Designing a nanobody against ribosomal protein L7Ae

The target is ribosomal protein L7Ae from Lutispora thermophila: MLGMAYKAGQVVTGEDTTRNAIRKNRVKLLIIAEDASDNTKKRFINSSVYYNVPYVICLTKIEMSRSLGQKIRSVAGIIDEGIAKYLMNLVENCV

The starting nanobody, numbered sequentially along its chain rather than by an antibody scheme: QVQLVESGGGLVQTGDSLRLSCAASGRTSSDYDMGWFRQAPGKERELVAAIIDENIDPYYADFAKGRFTISRDNAKNMLYLRMSSLKPEDTAVYYCAAWRRGMFSTNEEYINYWGQGTQVTVSS

Backbone model:
């Protein structure tokens, strides 16, 4: 669950924070909200491709906020590789 | 269902160019992103290049940058890989791959459909 990973410091949120984490090679999986703006999607997809970070477009902003126990967020960066791999397998349900 | 059929492989010499083609059929290609993987003898299959979104520059593995060009013709449902300055280390079976749009990774676990592969052999 994203909420427990967030409390353990294994998830970053917020556009500026996540973008910086991607540049520092900390992010193992980028989650971009389905209802994020087109500009947000393009910017983060470009960053993920440039830095070779896997991404998935999954969850609405509301669903993401519920999972994280946080305010509405457009993106989340998963820091832990094991959690990232687990979540990649679950995103089949996003389609 | 998506069916993928590669063509254009063969035996070439070091320094030659070769264009691989992949014909996609079945369900709409607009729901799927596409790319090329390759597998050399005794090695794991590795991503070569991918087209993720029409507004995003294609992804290229380090060994492909500057030598290979991926392109996609949605009207014809074709994916292409133009390979230039070929080296013996490019010898491999090249596979066309397709996956649900909205995800991308350099590993192959999320790939939904594979072609049968086309052999490329580059002699010294």
């Amino acid at each position: 669950m994203l909420g427990m990973a967030y409390k353990a410091g294994q998830v970053v949120t917020g556009e500026d924070t996540t973008r910086n984490a991607i540049r520092k090679n900390r992010v193992k999986l980028l989650i971009i909200a389905e209802d994020a703006s087109d500009n947000t999607k393009k910017r983060f997809i470009n960053s993920s491709v440039y830095y070779n970070v896997p991404y998935v477009i999954c969850l609405t902003k509301i669903e993401m906020s519920r999972s994280l126990g946080q305010k509405i967020r457009s993106v989340a960066g998963i820091i832990d590789e094991g959690i990232a791999k687990y979540l990649m397998n679950l995103v089949e349900n996003c389609v | 269902q998506v069916q993928l059929v590669e063509s254009g492989g063969g035996l070439v010499q070091t320094g030659d160019s070769l264009r691989l083609s992949c014909a996609a059929s079945g369900r709409t290609s607009s729901d799927y992103d596409m790319g090329w993987f390759r597998q050399a003898p005794g090695k794991e299959r590795e991503l070569v290049a991918a087209i993720i979104d029409e507004n995003i520059d294609p992804y290229y593995a380090d060994f492909a940058k500057g030598r290979f060009t991926i392109s996609r013709d949605n009207a014809k449902n074709m994916l292409y890989l133009r390979m230039s300055s070929l080296k013996p280390e490019d010898t491999a079976v090249y596979y066309c791959a397709a996956w649900r749009r909205g995800m991308f990774s350099t590993n192959e676990e999320y790939i939904n459909y594979w072609g049968q592969g086309t052999q490329v052999t580059v002699s010294s």

All structures and binding effects here are computed rather than measured, and they may be mistaken.

1. The starting nanobody has no reliably modelled position on the target, so its Glu54, in CDR2, has no known partner. How does predicted affinity respond to E54G? It holds about steady. Removing the acidic side chain leaves the binder's position just as uncertain, and the starting design remains the parent sequence.

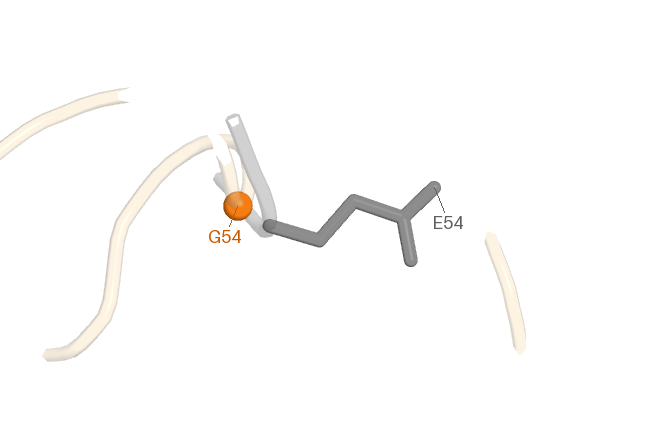
Close-up of E54G, with no target residue near enough to draw; in all close-ups the old side chain is gray, the new one orange and target residues blue. Each close-up shows one of several predicted models, with close polar atoms joined by dashes; the description keeps to bonds found in a majority of the models.

2. The binder's Gly102, in CDR3, likewise has no contacts that can be trusted. Suppose someone claims that G102D makes a better binder: would you agree? The prediction disagrees, and has it binding worse. Aspartate adds charge and restricts the backbone, but with neither version docked convincingly, the cause is unknown. The change is dropped.

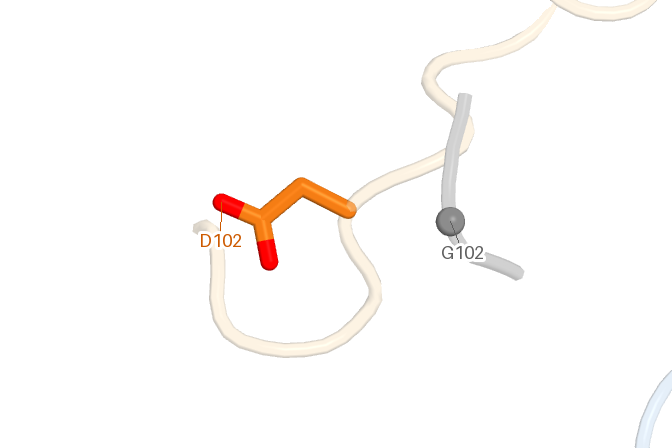
Close-up of G102D, with the old binder laid onto the new pose and no target residue near enough to draw.

3. Asn55, in the binder's CDR2, also has no established partner. Could N55L boost affinity for the target? Yes, predicted binding improves greatly. The nanobody now takes up a definite position, with Leu55 resting against Lys42 and Ile45 on a target helix. Leucine probably supplies a hydrophobic anchor, since it can cover both the isoleucine and the hydrocarbon stem of the lysine. This variant becomes the parent sequence.

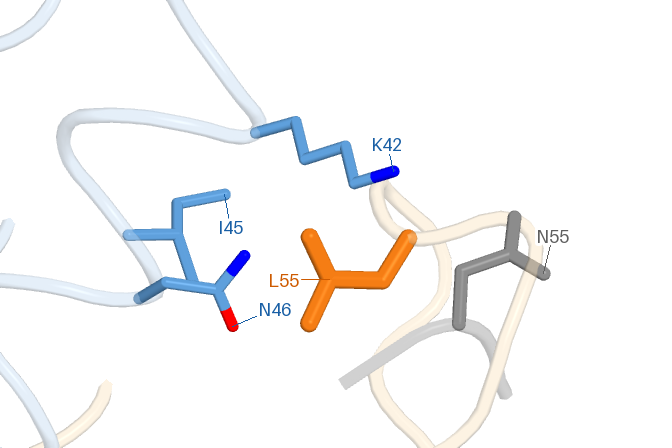
Close-up of N55L with the target's Lys42, Ile45 and Asn46.

4. In CDR3, the binder's Met103 lies against the target's Val56, on a strand, and Met88, Val91 and Glu92, on a helix. What happens to predicted affinity when M103I is introduced? It falls. Isoleucine keeps the three hydrophobic partners but loses Glu92, which suggests that a shorter, branched side chain cannot span this site. Met103 stays.

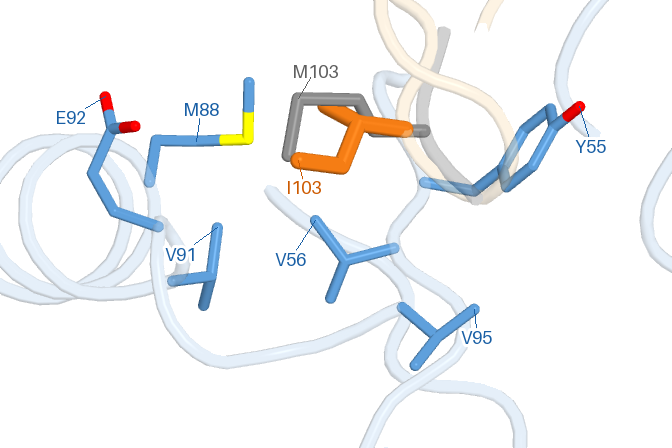
Close-up of M103I with the target's Tyr55, Val56, Met88, Val91, Glu92 and Val95.

5. The binder's Met103 still has those four partners, while Asn107, further along CDR3, makes no lasting contact. How does predicted affinity respond to M103R and N107R together? It rises. Arg103 gives up Met88 but packs against the target's Val56, Val91 and Glu92, and hydrogen-bonds to the backbone of the last two. Arg107 forms a salt bridge with the target's Glu81. Long, positive side chains appear to suit this helix and its glutamates, though the gain cannot be divided between the changes. Both enter the parent sequence.

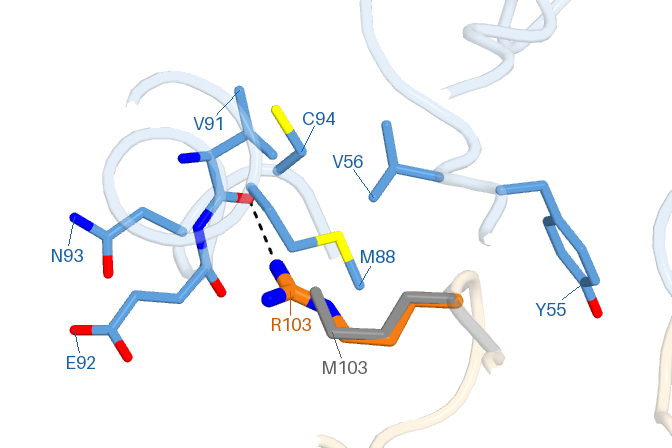
Close-up of M103R with the target's Tyr55, Val56, Met88, Val91, Glu92, Asn93 and Cys94.

6. Beside Arg103 and its hold on the target's Val56, Val91 and Glu92, the binder's Phe104 packs against the target's Val49 and Tyr55 and forms a backbone-to-backbone hydrogen bond with that tyrosine. Would you agree that R103N with F104Q makes a better binder? The prediction is for far worse binding, and the model can no longer place the nanobody reliably. Two polar amides probably cannot replace the arginine's reach and the ring's hydrophobic surface, though either loss might dominate. Neither change is kept.

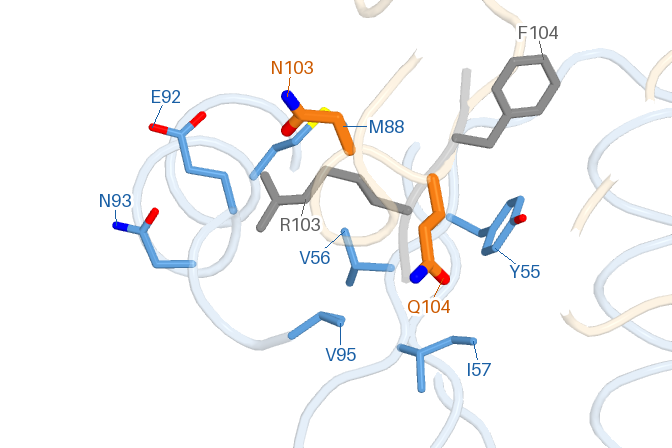
Close-up of R103N and F104Q with the target's Tyr55, Val56, Ile57, Met88, Glu92, Asn93 and Val95.

7. The binder's Tyr59, in CDR2, leans on Val49 of the target. Could Y59V boost affinity? No, predicted binding drops sharply. Valine still touches Val49, but the loop's other contacts shift: the binder's Leu55 trades the target's Lys42 for Asp38 and Lys41, and its Glu54 loses Ile45 and Ile57. The larger tyrosine may hold CDR2 in the right position along the helix, and it is retained.

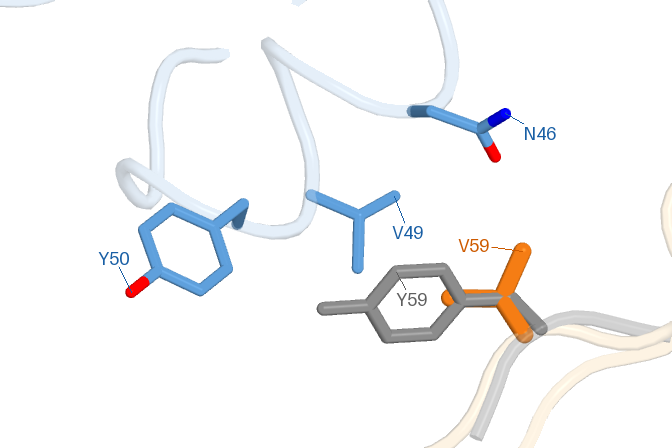
Close-up of Y59V with the target's Asn46, Val49 and Tyr50.

8. The binder's Leu55 covers the target's Lys42 and Ile45. What happens to predicted affinity with L55G? It falls steeply. Glycine only grazes Lys42, and although the binder's Ile56 now meets the target's Ile45, its Glu54 parts from Ile45 and Ile57. With no side chain at position 55, the loop seems to lose its anchor. The parent sequence keeps leucine.

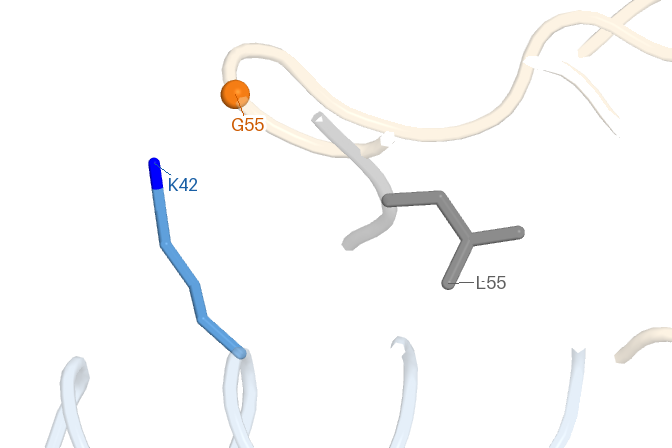
Close-up of L55G with the target's Lys42, the old binder laid onto the new pose.

9. The binder's Phe104 sits against the target's Val49 and Tyr55, and its Ser105 against Pro54 in a target loop. How does predicted affinity respond to F104I with S105I? It falls a long way, and no dependable binding position remains. Both new residues are hydrophobic, so that property alone seems insufficient. Isoleucine may be a poor stand-in for a flat ring, or too bulky beside the proline, and this variant cannot tell us which. Both changes are discarded.

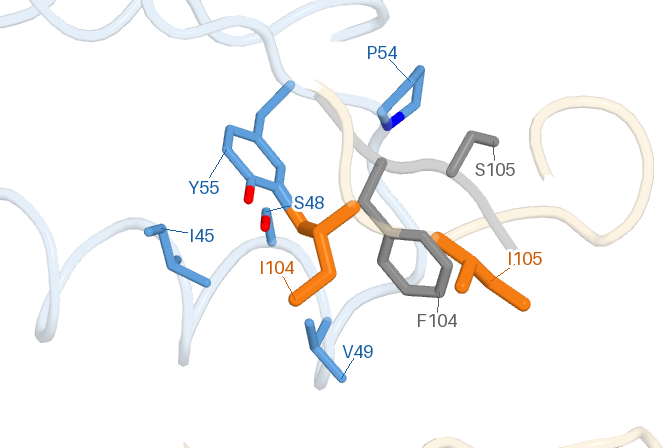
Close-up of F104I and S105I with the target's Ile45, Ser48, Val49, Pro54 and Tyr55.

10. In CDR2, Leu55 touches the target's Lys42 and Ile45, and Tyr59 touches its Val49. Is it fair to claim that L55Y with Y59F makes a better binder? No, it is predicted to bind far worse. The binder's new Tyr55 meets the target's Asp38, Lys41 and Ile45, while Phe59 meets Val49 and Tyr50. The binder's Ile56 and Thr106 also gain packing against Ile45 and Asn52 respectively, but its Glu54 loses Ile45 and Ile57. The added ring or the missing hydroxyl may have displaced the loop, and the parent sequence stands.

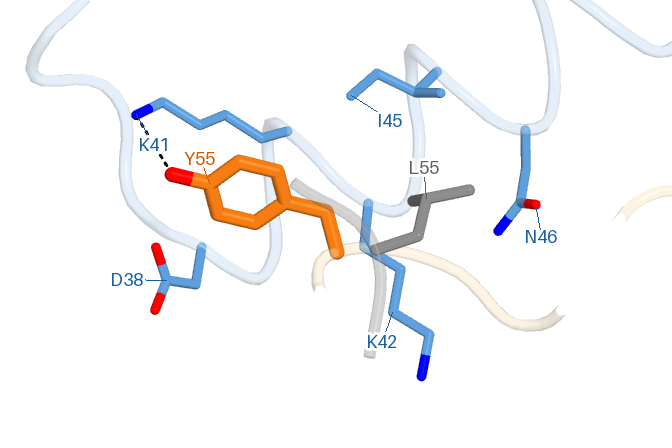
Close-up of L55Y with the target's Asp38, Lys41, Lys42, Ile45 and Asn46.

11. The binder's Ile52, in CDR2, rests on the target's Ile45. Could I52F boost affinity? No, predicted binding stays about level. The ring leaves Ile45 and reaches the target's Val49 and Tyr55 instead, apparently exchanging one hydrophobic contact for another of similar worth. The parent sequence keeps Ile52.

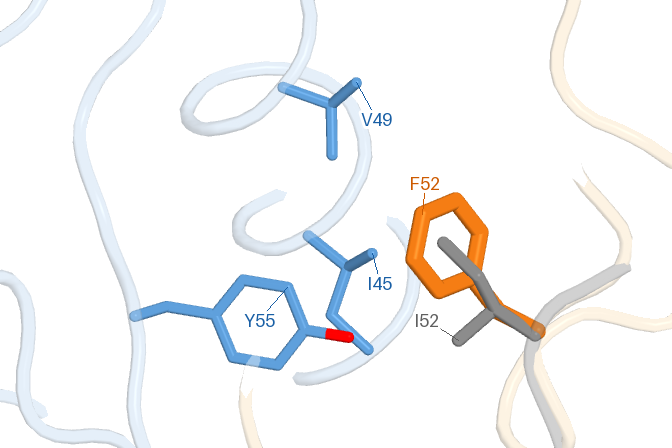
Close-up of I52F with the target's Ile45, Val49 and Tyr55.

12. The binder's Phe104 packs against the target's Val49 and Tyr55 and bonds to the latter's backbone. What happens to predicted affinity with F104W? It drops sharply. Tryptophan preserves all these interactions and adds the target's Val53, so the contacts alone do not explain the loss. The double ring may simply be too large to sit comfortably here. Phe104 stays.

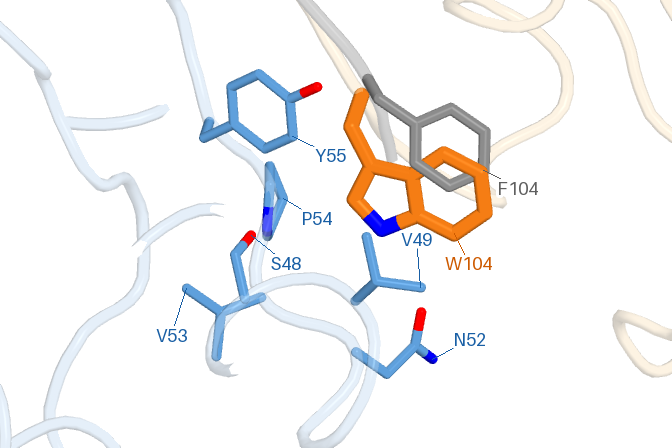
Close-up of F104W with the target's Ser48, Val49, Asn52, Val53, Pro54 and Tyr55.

13. The binder's Ile52 and Leu55 both touch the target's Ile45, and Leu55 also touches Lys42. How does predicted affinity respond to I52S with L55F? It falls. Ser52 makes no lasting contact, while Phe55 lies against the target's Ile45, Val49 and Tyr55. Elsewhere the binder's Ile56 gains Asn46, its Glu54 loses Ile57, and its Arg107 comes close to the target's Lys85, another positive charge. Lost packing and repulsion could both contribute, and neither change can be singled out. Both are dropped.

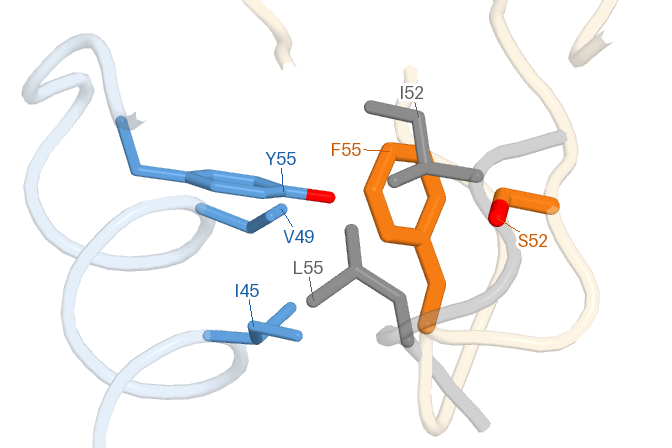
Close-up of I52S and L55F with the target's Ile45, Val49 and Tyr55, the old binder laid onto the new pose.

14. Asp53, in the binder's CDR2, has no consistent contact with the target. Would you agree that D53W makes a better binder? The prediction agrees: it binds better. Yet tryptophan has no consistent contact either, so the interface offers no direct explanation. Removing a charge or adding bulk might help shape the loop, but that is conjecture. D53W joins the parent sequence.

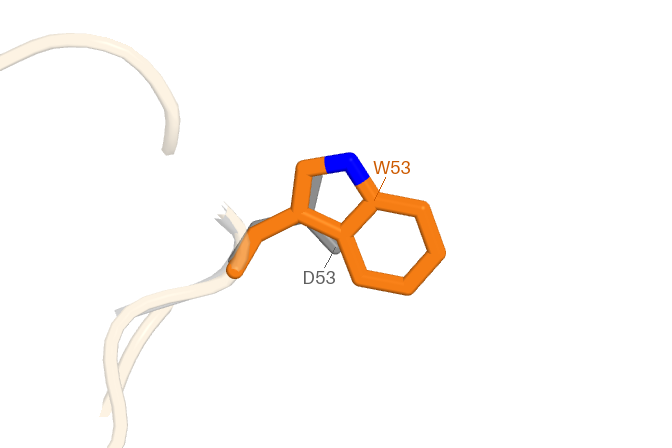
Close-up of D53W, with no target residue near enough to draw.

15. The binder's Arg103 now packs against the target's Val56, Val91 and Glu92 and hydrogen-bonds to the Val91 backbone, while Phe104 keeps its hold on Val49 and Tyr55. Could R103N with F104I boost affinity? No, predicted binding is far weaker, and the nanobody again has no reliable placement. Keeping position 104 hydrophobic does not rescue the pair, which suggests that length at 103, ring shape at 104, or both are needed. The parent sequence is unchanged.

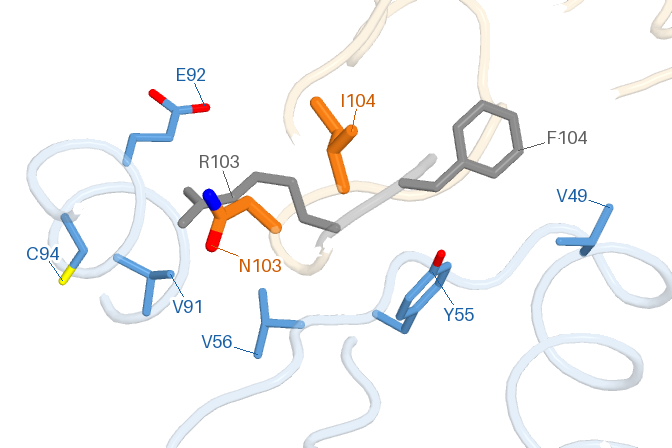
Close-up of R103N and F104I with the target's Val49, Tyr55, Val56, Val91, Glu92 and Cys94.

16. The binder's Thr106, in CDR3, forms a hydrogen bond with Asn52 in a target loop. What happens to predicted affinity with T106I? It falls. Isoleucine is branched like threonine and packs against Asn52, but it has no hydroxyl and the bond is gone. This polar partner probably gains little from a hydrophobic neighbour. Thr106 is retained.

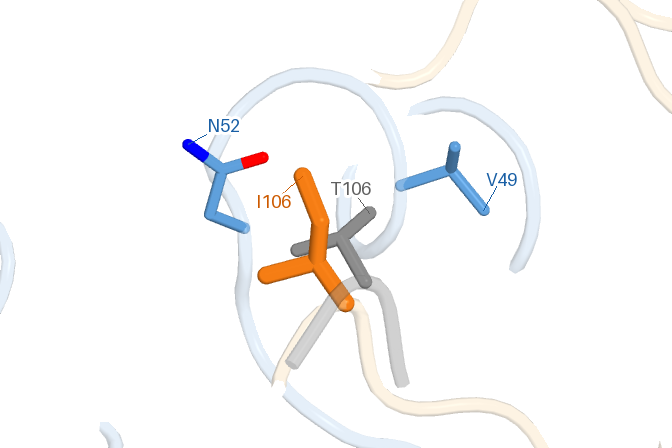
Close-up of T106I with the target's Val49 and Asn52.

17. Starting again from Thr106 and its hydrogen bond to the target's Asn52, how does predicted affinity respond to T106L? It declines. Leucine also touches Asn52 without bonding to it. Two differently shaped hydrophobic residues give the same result, pointing to the lost hydroxyl as the likely cause. This change is dropped too.

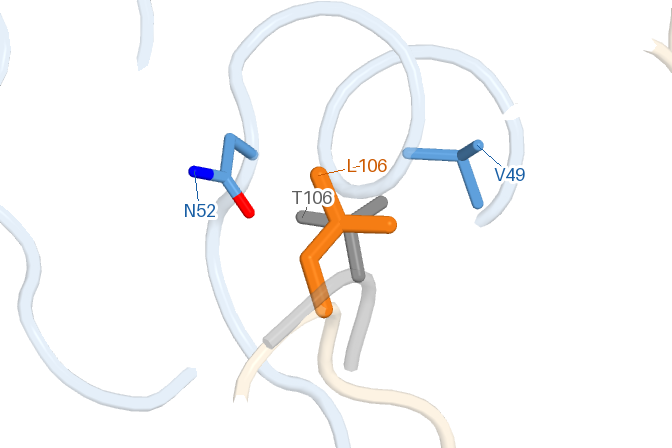
Close-up of T106L with the target's Val49 and Asn52.

18. The binder's Phe104 has both side-chain packing, against the target's Val49 and Tyr55, and a backbone bond to that tyrosine. Is it fair to claim that F104H makes a better binder? No, it is predicted to bind far worse. Histidine keeps the backbone bond but loses the packing against both residues. Its smaller, more polar ring seems unable to cover this hydrophobic patch, so Phe104 remains.

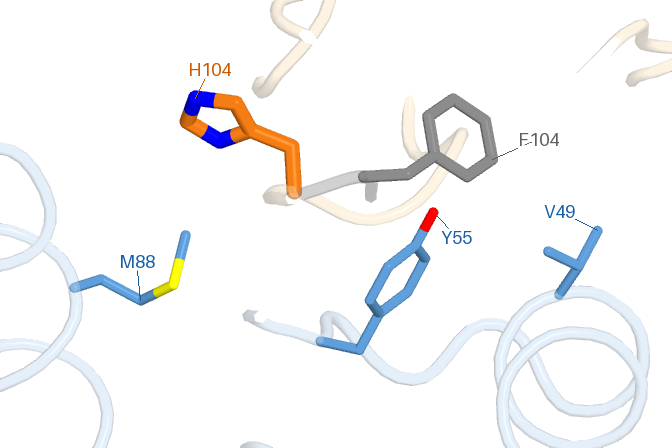
Close-up of F104H with the target's Val49, Tyr55 and Met88.

The best design overall carries D53W, N55L, M103R and N107R. It is predicted to bind far better than the starting nanobody, with moderate confidence in the modelled interface.

Its sequence is: QVQLVESGGGLVQTGDSLRLSCAASGRTSSDYDMGWFRQAPGKERELVAAIIWELIDPYYADFAKGRFTISRDNAKNMLYLRMSSLKPEDTAVYYCAAWRRGRFSTREEYINYWGQGTQVTVSS

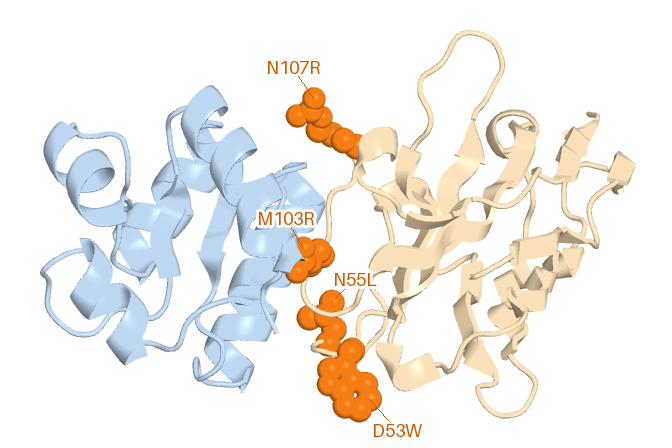
The whole final complex, with the target pale blue, the binder pale orange and the side chains that differ from the start shown as orange spheres.

Against the target helix running through Lys42, Ile45, Asn46 and Val49, the predictions favor hydrophobic packing from CDR2. Leucine at binder position 55 gives the largest gain, and tyrosine is preferred at 59. Position 52 accepts isoleucine or phenylalanine, and tryptophan helps at 53 for reasons the contacts do not reveal. The binder's Glu54 rests against the target's Ile45 and Ile57, and several variants predicted to bind worse disturb that arrangement.

In CDR3, the predictions favor phenylalanine at 104, against the target's Val49 and Tyr55. Backbone hydrogen bonds from binder residues 102 and 104 to the target's Ile57 and Tyr55 tie the loop to a strand, while the binder's Ser105 and Tyr110 pack against Pro54 and Met88. A long side chain is favored at 103 to span the target's Val56, Val91 and Glu92, and a hydroxyl at 106 to bond with Asn52. Arginine at 107, tested only alongside arginine at 103, pairs with the target's Glu81.

The predictions argue against glycine at binder position 55, valine at 59, shorter side chains at 103, larger or more polar rings at 104, and purely hydrophobic residues at 106. Aspartate at 102 and aromatic rings at 55 also deserve caution, although the first was tried before the binder had a reliable position and the rings only together with other changes.